# Tuning a minibinder against an ArsR family regulator

Our target was an ArsR family transcriptional regulator from Alphaproteobacteria. Its binding site combined a helical surface with neighbouring strands, offering both greasy and charged side chains.

The target sequence: MTEGFRDFTAESRRVFILRLLVEDGGSLNESVIFRGSEHGFSKRTTRDEIRADLDLLRERGCVTEEWFKGKLRVVSITDRGTDAAQGKIFVAGVEQSRWEDR

The starting design, a 92-residue minibinder: MDLEEIAERILDKLEKEYGSKSFLMKIHLEVLREMVEEFFEEAEEKGMPPEKALEGLKELLEEFAASSGIPPEIGEEFFEKMAREFIEEYSR

The binder met this site mainly through its second and third helices. In each round, a script made one mutation in the running best. All structures and outcomes were computed, and none was measured at the bench.

## 1. S67D

With the starting design as the baseline, S67D lowered predicted affinity. Serine and aspartate, at the end of the binder's third helix, both rested against target F68, so the contacts left the loss unexplained. A charge may have been unwelcome beside that ring.

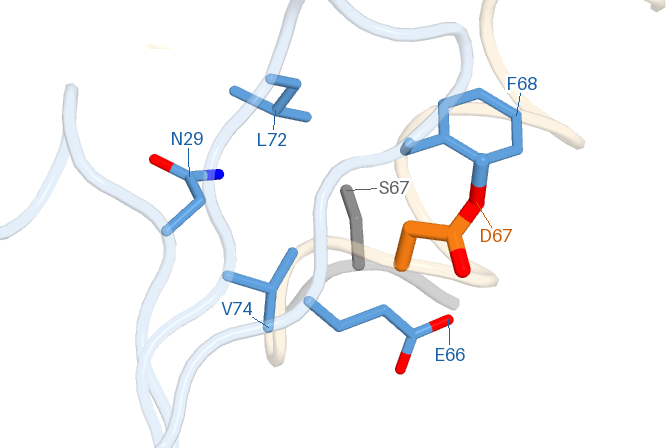
S67D is shown near target N29, F68 and L72, with the old side chain gray, the new one orange and target residues blue. Only one of the repeated predictions is pictured each time, with dashes for its possible hydrogen bonds; a bond that most other predictions lack is treated as absent in the text.

## 2. S68L

For S68L, modelled binding showed a loss relative to the running best. The binder's loop serine had touched target S27 and L28, whereas leucine kept only S27. The larger side chain probably fitted poorly against this strand.

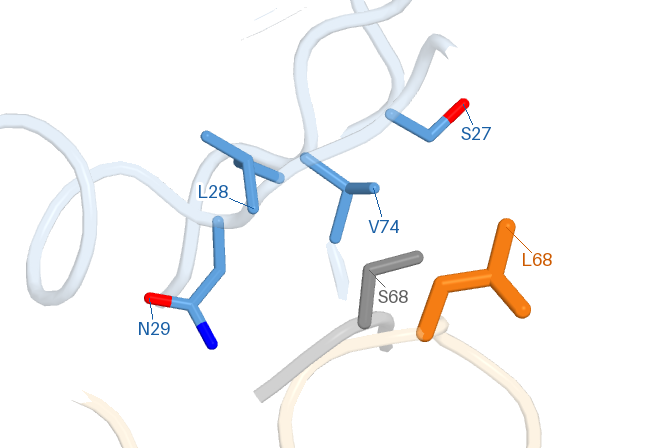
S68L is shown with target S27, L28 and N29.

## 3. E63L

The computed call on E63L was no difference, so it was not kept. This third-helix glutamate had lain against target F68 and formed a salt bridge with target K69. Leucine retained only F68, while binder E30 gained a salt bridge to target R35. The original charge pair seemed dispensable.

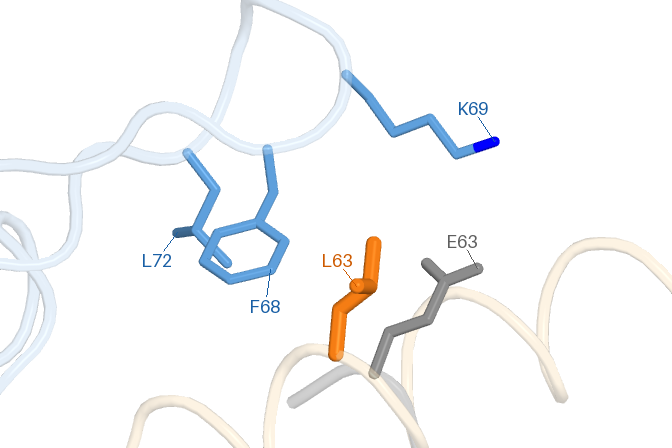
E63L is shown with target F68, K69 and L72.

## 4. F23V

Checked in silico, F23V looked like a downgrade. From the binder's second helix, phenylalanine had covered target G36, H39 and G40. Glycines leave room for a ring to lie against a helix. Valine, apparently too short, made no lasting contact.

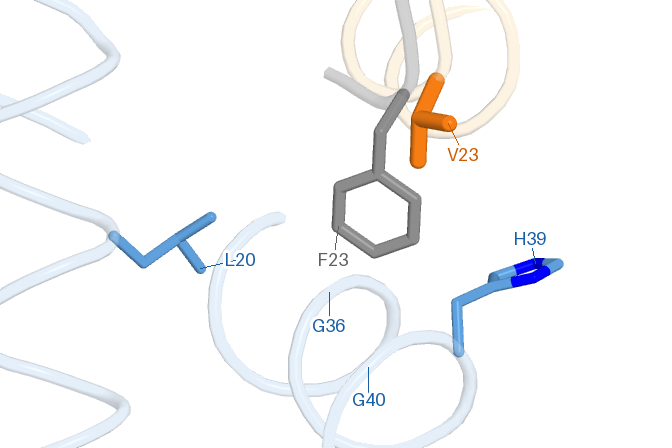
F23V is shown with target G36, H39 and G40.

## 5. E30H

E30H kept predicted affinity at baseline and was set aside. On the binder's second helix, glutamate had hydrogen-bonded to target H39. Histidine lost that bond but leaned on both H39 and target R35, perhaps an even trade.

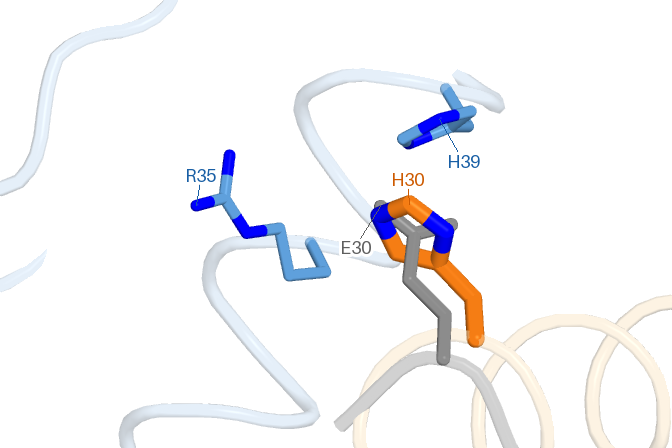
E30H is shown with target R35 and H39.

## 6. F23Y

Modelled binding for F23Y fell below the running best. Tyrosine hydrogen-bonded to the backbone of target G36 and G40, but no longer packed against G36 as phenylalanine had. Accommodating the hydroxyl may have cost more than those bonds returned.

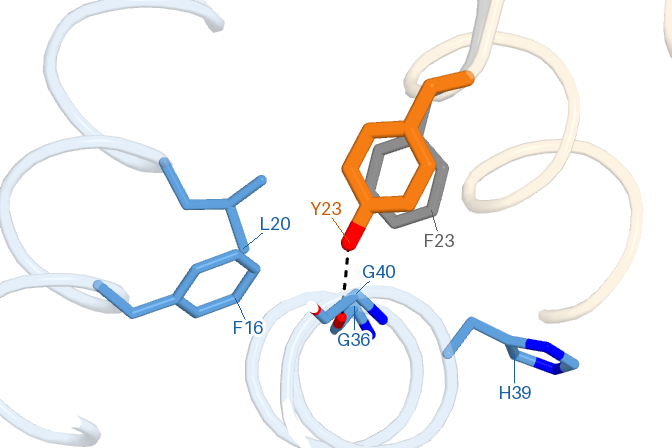
F23Y is shown with target G36, H39 and G40.

## 7. I27A

For I27A, the prediction was better binding, and it became the running best. Isoleucine, in the binder's second helix, had touched target V32, R35, G36 and H39, while alanine touched only R35. Binder V31 lost R35, but binder F23 reached target F16 and binder K26 reached H39. Removing bulk plausibly let the helices settle together.

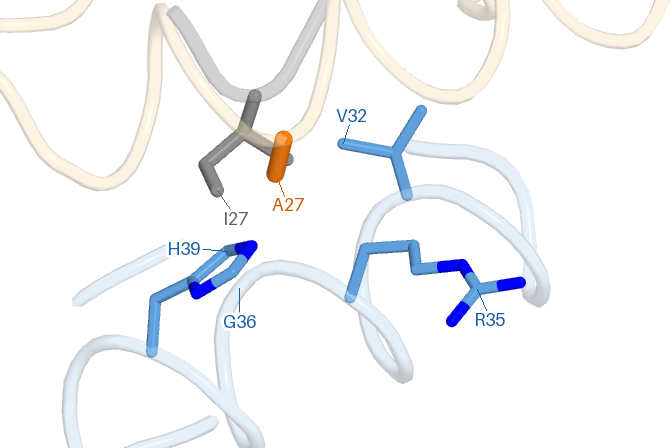
I27A is shown with target V32, R35, G36 and H39.

## 8. F23S

In silico, F23S looked like a step down. The binder's phenylalanine by then spanned target F16, L20, G36, H39 and G40, and serine held only H39. Small gains by neighbouring residues apparently could not make up for uncovering this patch.

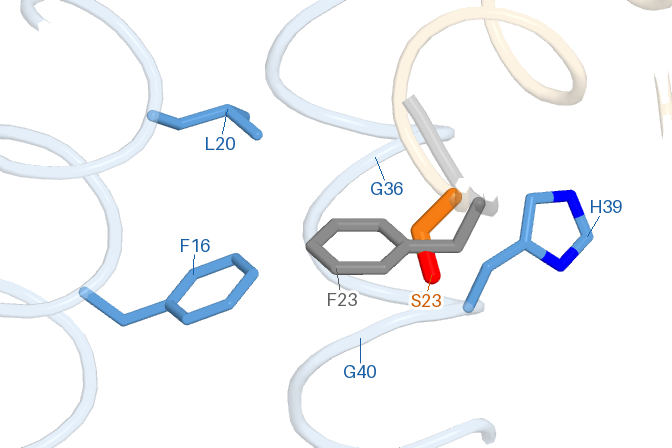
F23S is shown with target F16, L20, G36, H39 and G40.

## 9. F23M

F23M left predicted affinity about level, and phenylalanine stayed. Methionine kept target G36 and H39 but missed F16, L20 and G40. Elsewhere, binder V31 regained target R35 and binder A66 met target F68. Taken together, the variants suggested that position 23 needed a long, nonpolar side chain, though not necessarily a ring.

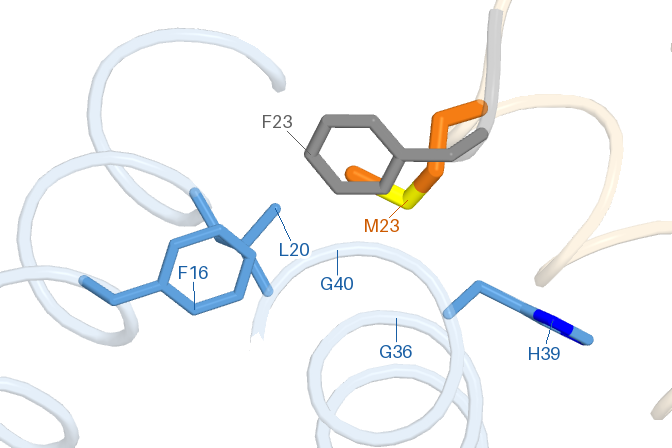
F23M is shown with target F16, L20, G36, H39 and G40.

## 10. F64Y

For F64Y, computed binding came out at parity with the running best. This third-helix phenylalanine had only grazed target L72. Tyrosine hydrogen-bonded to target N29 and rested against N29 and F68. Why the added contacts brought no gain was unclear, and the mutation was dropped.

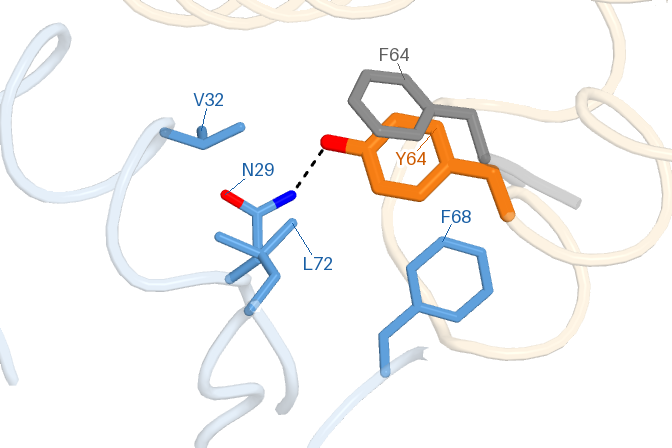
F64Y is shown with target N29, F68 and L72.

## 11. E63W

The computed verdict on E63W was no real change. Tryptophan gave up the salt bridge to target K69 and spread across target F68, K69 and L72. Broader packing may simply have offset the lost charge pair, and glutamate remained.

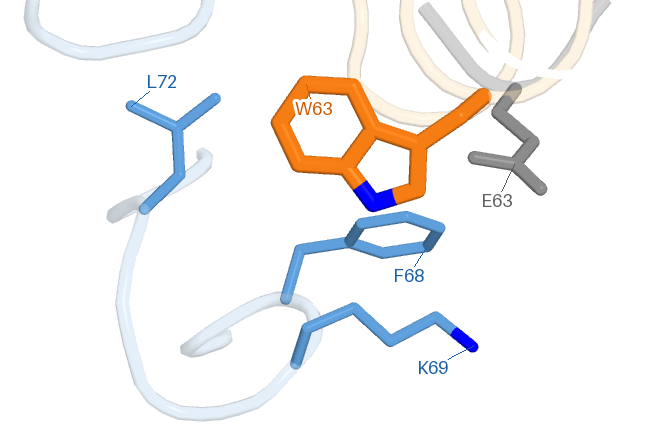
E63W is shown with target F68, K69 and L72.

## 12. H28K

Checked in silico, H28K looked like an upgrade, and it was carried forward with I27A. On the binder's second helix, histidine had hydrogen-bonded to target D24. Lysine made that a salt bridge and still lay against target V32, so a full positive charge probably suited the aspartate better. Binder V31 also regained target R35, while binder S67 exchanged its contact with target F68 for a backbone hydrogen bond to target N29.

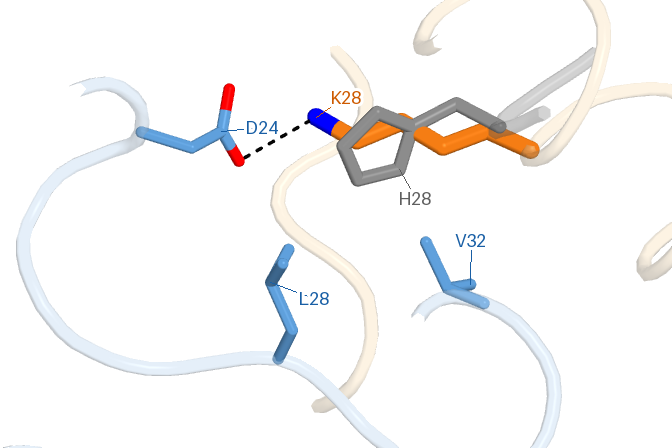
H28K is shown with target D24 and V32.

## 13. V31A

Against the new baseline, V31A lowered predicted affinity. This second-helix valine had sat against target S31, V32 and R35. Alanine lost R35, and binder S67 lost its backbone bond to target N29. A new salt bridge from binder E34 to target R47 did not rescue it. Here, the extra bulk seemed useful.

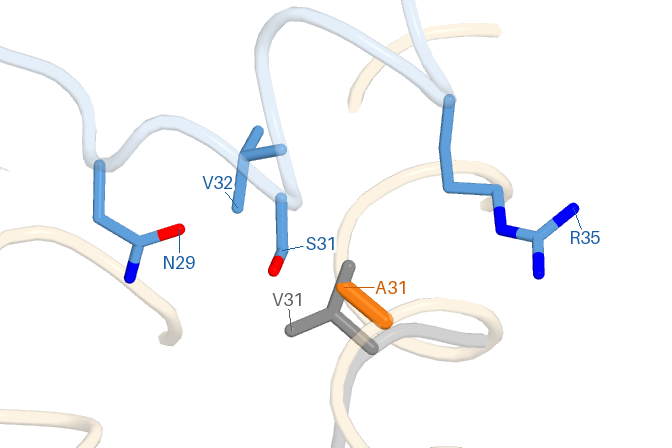
V31A is shown with target N29, S31, V32 and R35.

## 14. A27N

For A27N, modelled binding showed a large loss. Asparagine touched target R35 just as alanine had, but binder F23 lost target L20 and binder K26 lost target H39. A larger, polar group may have wedged the helices apart, consistent with alanine also beating isoleucine here.

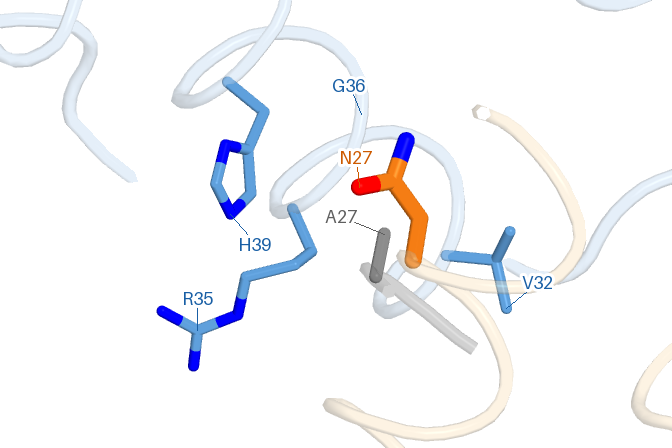
A27N is shown with target V32, R35, G36 and H39.

## 15. E63Y

The computed call on E63Y was better, and it joined the running best. Tyrosine replaced the salt bridge with packing across target F68, K69 and L72. Binder L24, F64 and A66 gained target L28, V32 and F68 respectively, although binder S67 lost its backbone bond to target N29.

Tryptophan had reached the same residues without benefit, so coverage alone was no explanation. Tyrosine's size may have fitted better, but tryptophan was tried before H28K, which blurred the comparison.

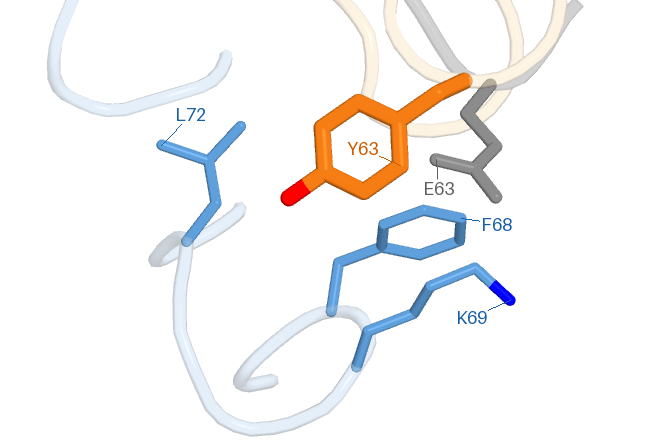
E63Y is shown with target F68, K69 and L72.

## 16. V31A

Modelled with Y63 in place, V31A again looked like a downgrade. Alanine kept target S31 but lost both V32 and R35, and the recent contacts from binder L24 to target L28 and binder F64 to V32 disappeared. Valine probably supported the surrounding packing as well as its own.

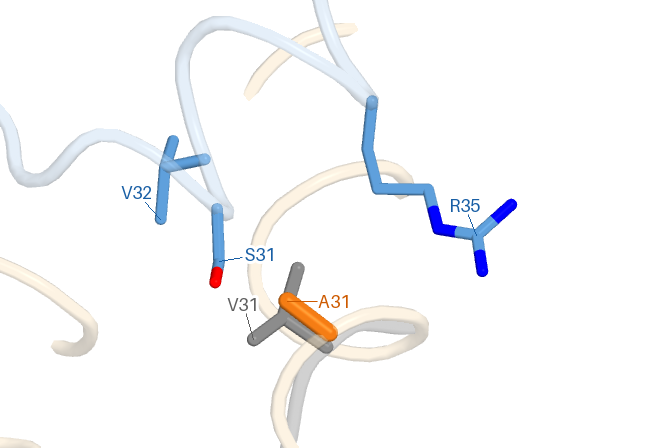
V31A is shown with target S31, V32 and R35.

## 17. L24M

L24M held predicted affinity at baseline and was not adopted. Leucine, on the binder's second helix, had touched target L20, D24 and L28. Methionine lost D24 but kept both leucines, suggesting that the greasy contacts mattered most.

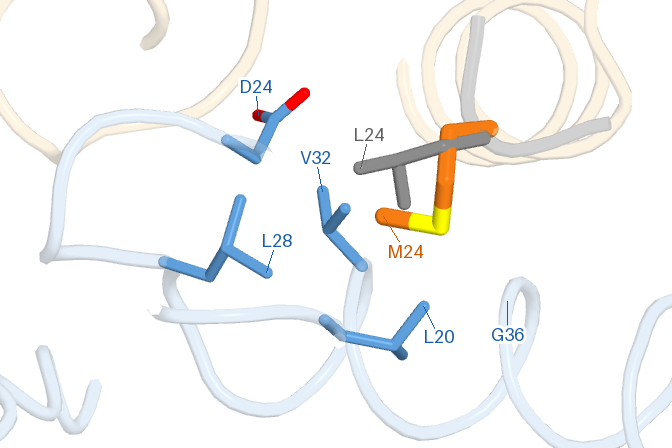
L24M is shown with target L20, D24 and L28.

## What the target wanted

The overall best design carried I27A, H28K and E63Y. It was predicted to bind far better than the start, with a confidently modelled interface.

Its sequence: MDLEEIAERILDKLEKEYGSKSFLMKAKLEVLREMVEEFFEEAEEKGMPPEKALEGLKELLEYFAASSGIPPEIGEEFFEKMAREFIEEYSR

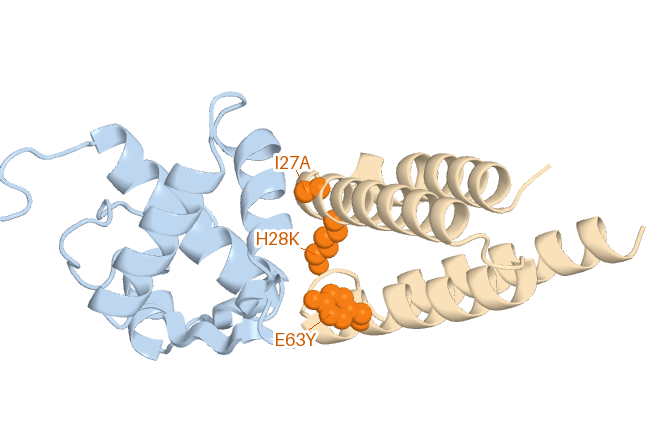
The final complex is shown with the target pale blue, the binder pale orange and the side chains that differ from the start as orange spheres.

On the binder's second helix, the predictions favored a long, nonpolar side chain at position 23, phenylalanine or methionine, over the patch around target G36 and H39. They favored leucine or methionine at 24 against target L20 and L28, and a small alanine at 27. Position 28 did better with a positive lysine facing target D24, and 31 with valine against target S31, V32 and R35. Position 30 accepted glutamate or histidine beside target H39, while binder E34, never varied, paired with target R35.

Around the third helix, they favored tyrosine at binder position 63 across target F68, K69 and L72, and keeping the serines at 67 and 68 beside the target strand bearing N29.

The predictions argued against shortening position 23 or giving it a hydroxyl, trimming 31 to alanine, placing aspartate at 67 or leucine at 68, and above all putting asparagine at 27. Throughout, additional contacts did not guarantee stronger predicted binding, and one of the gains came from making a side chain smaller.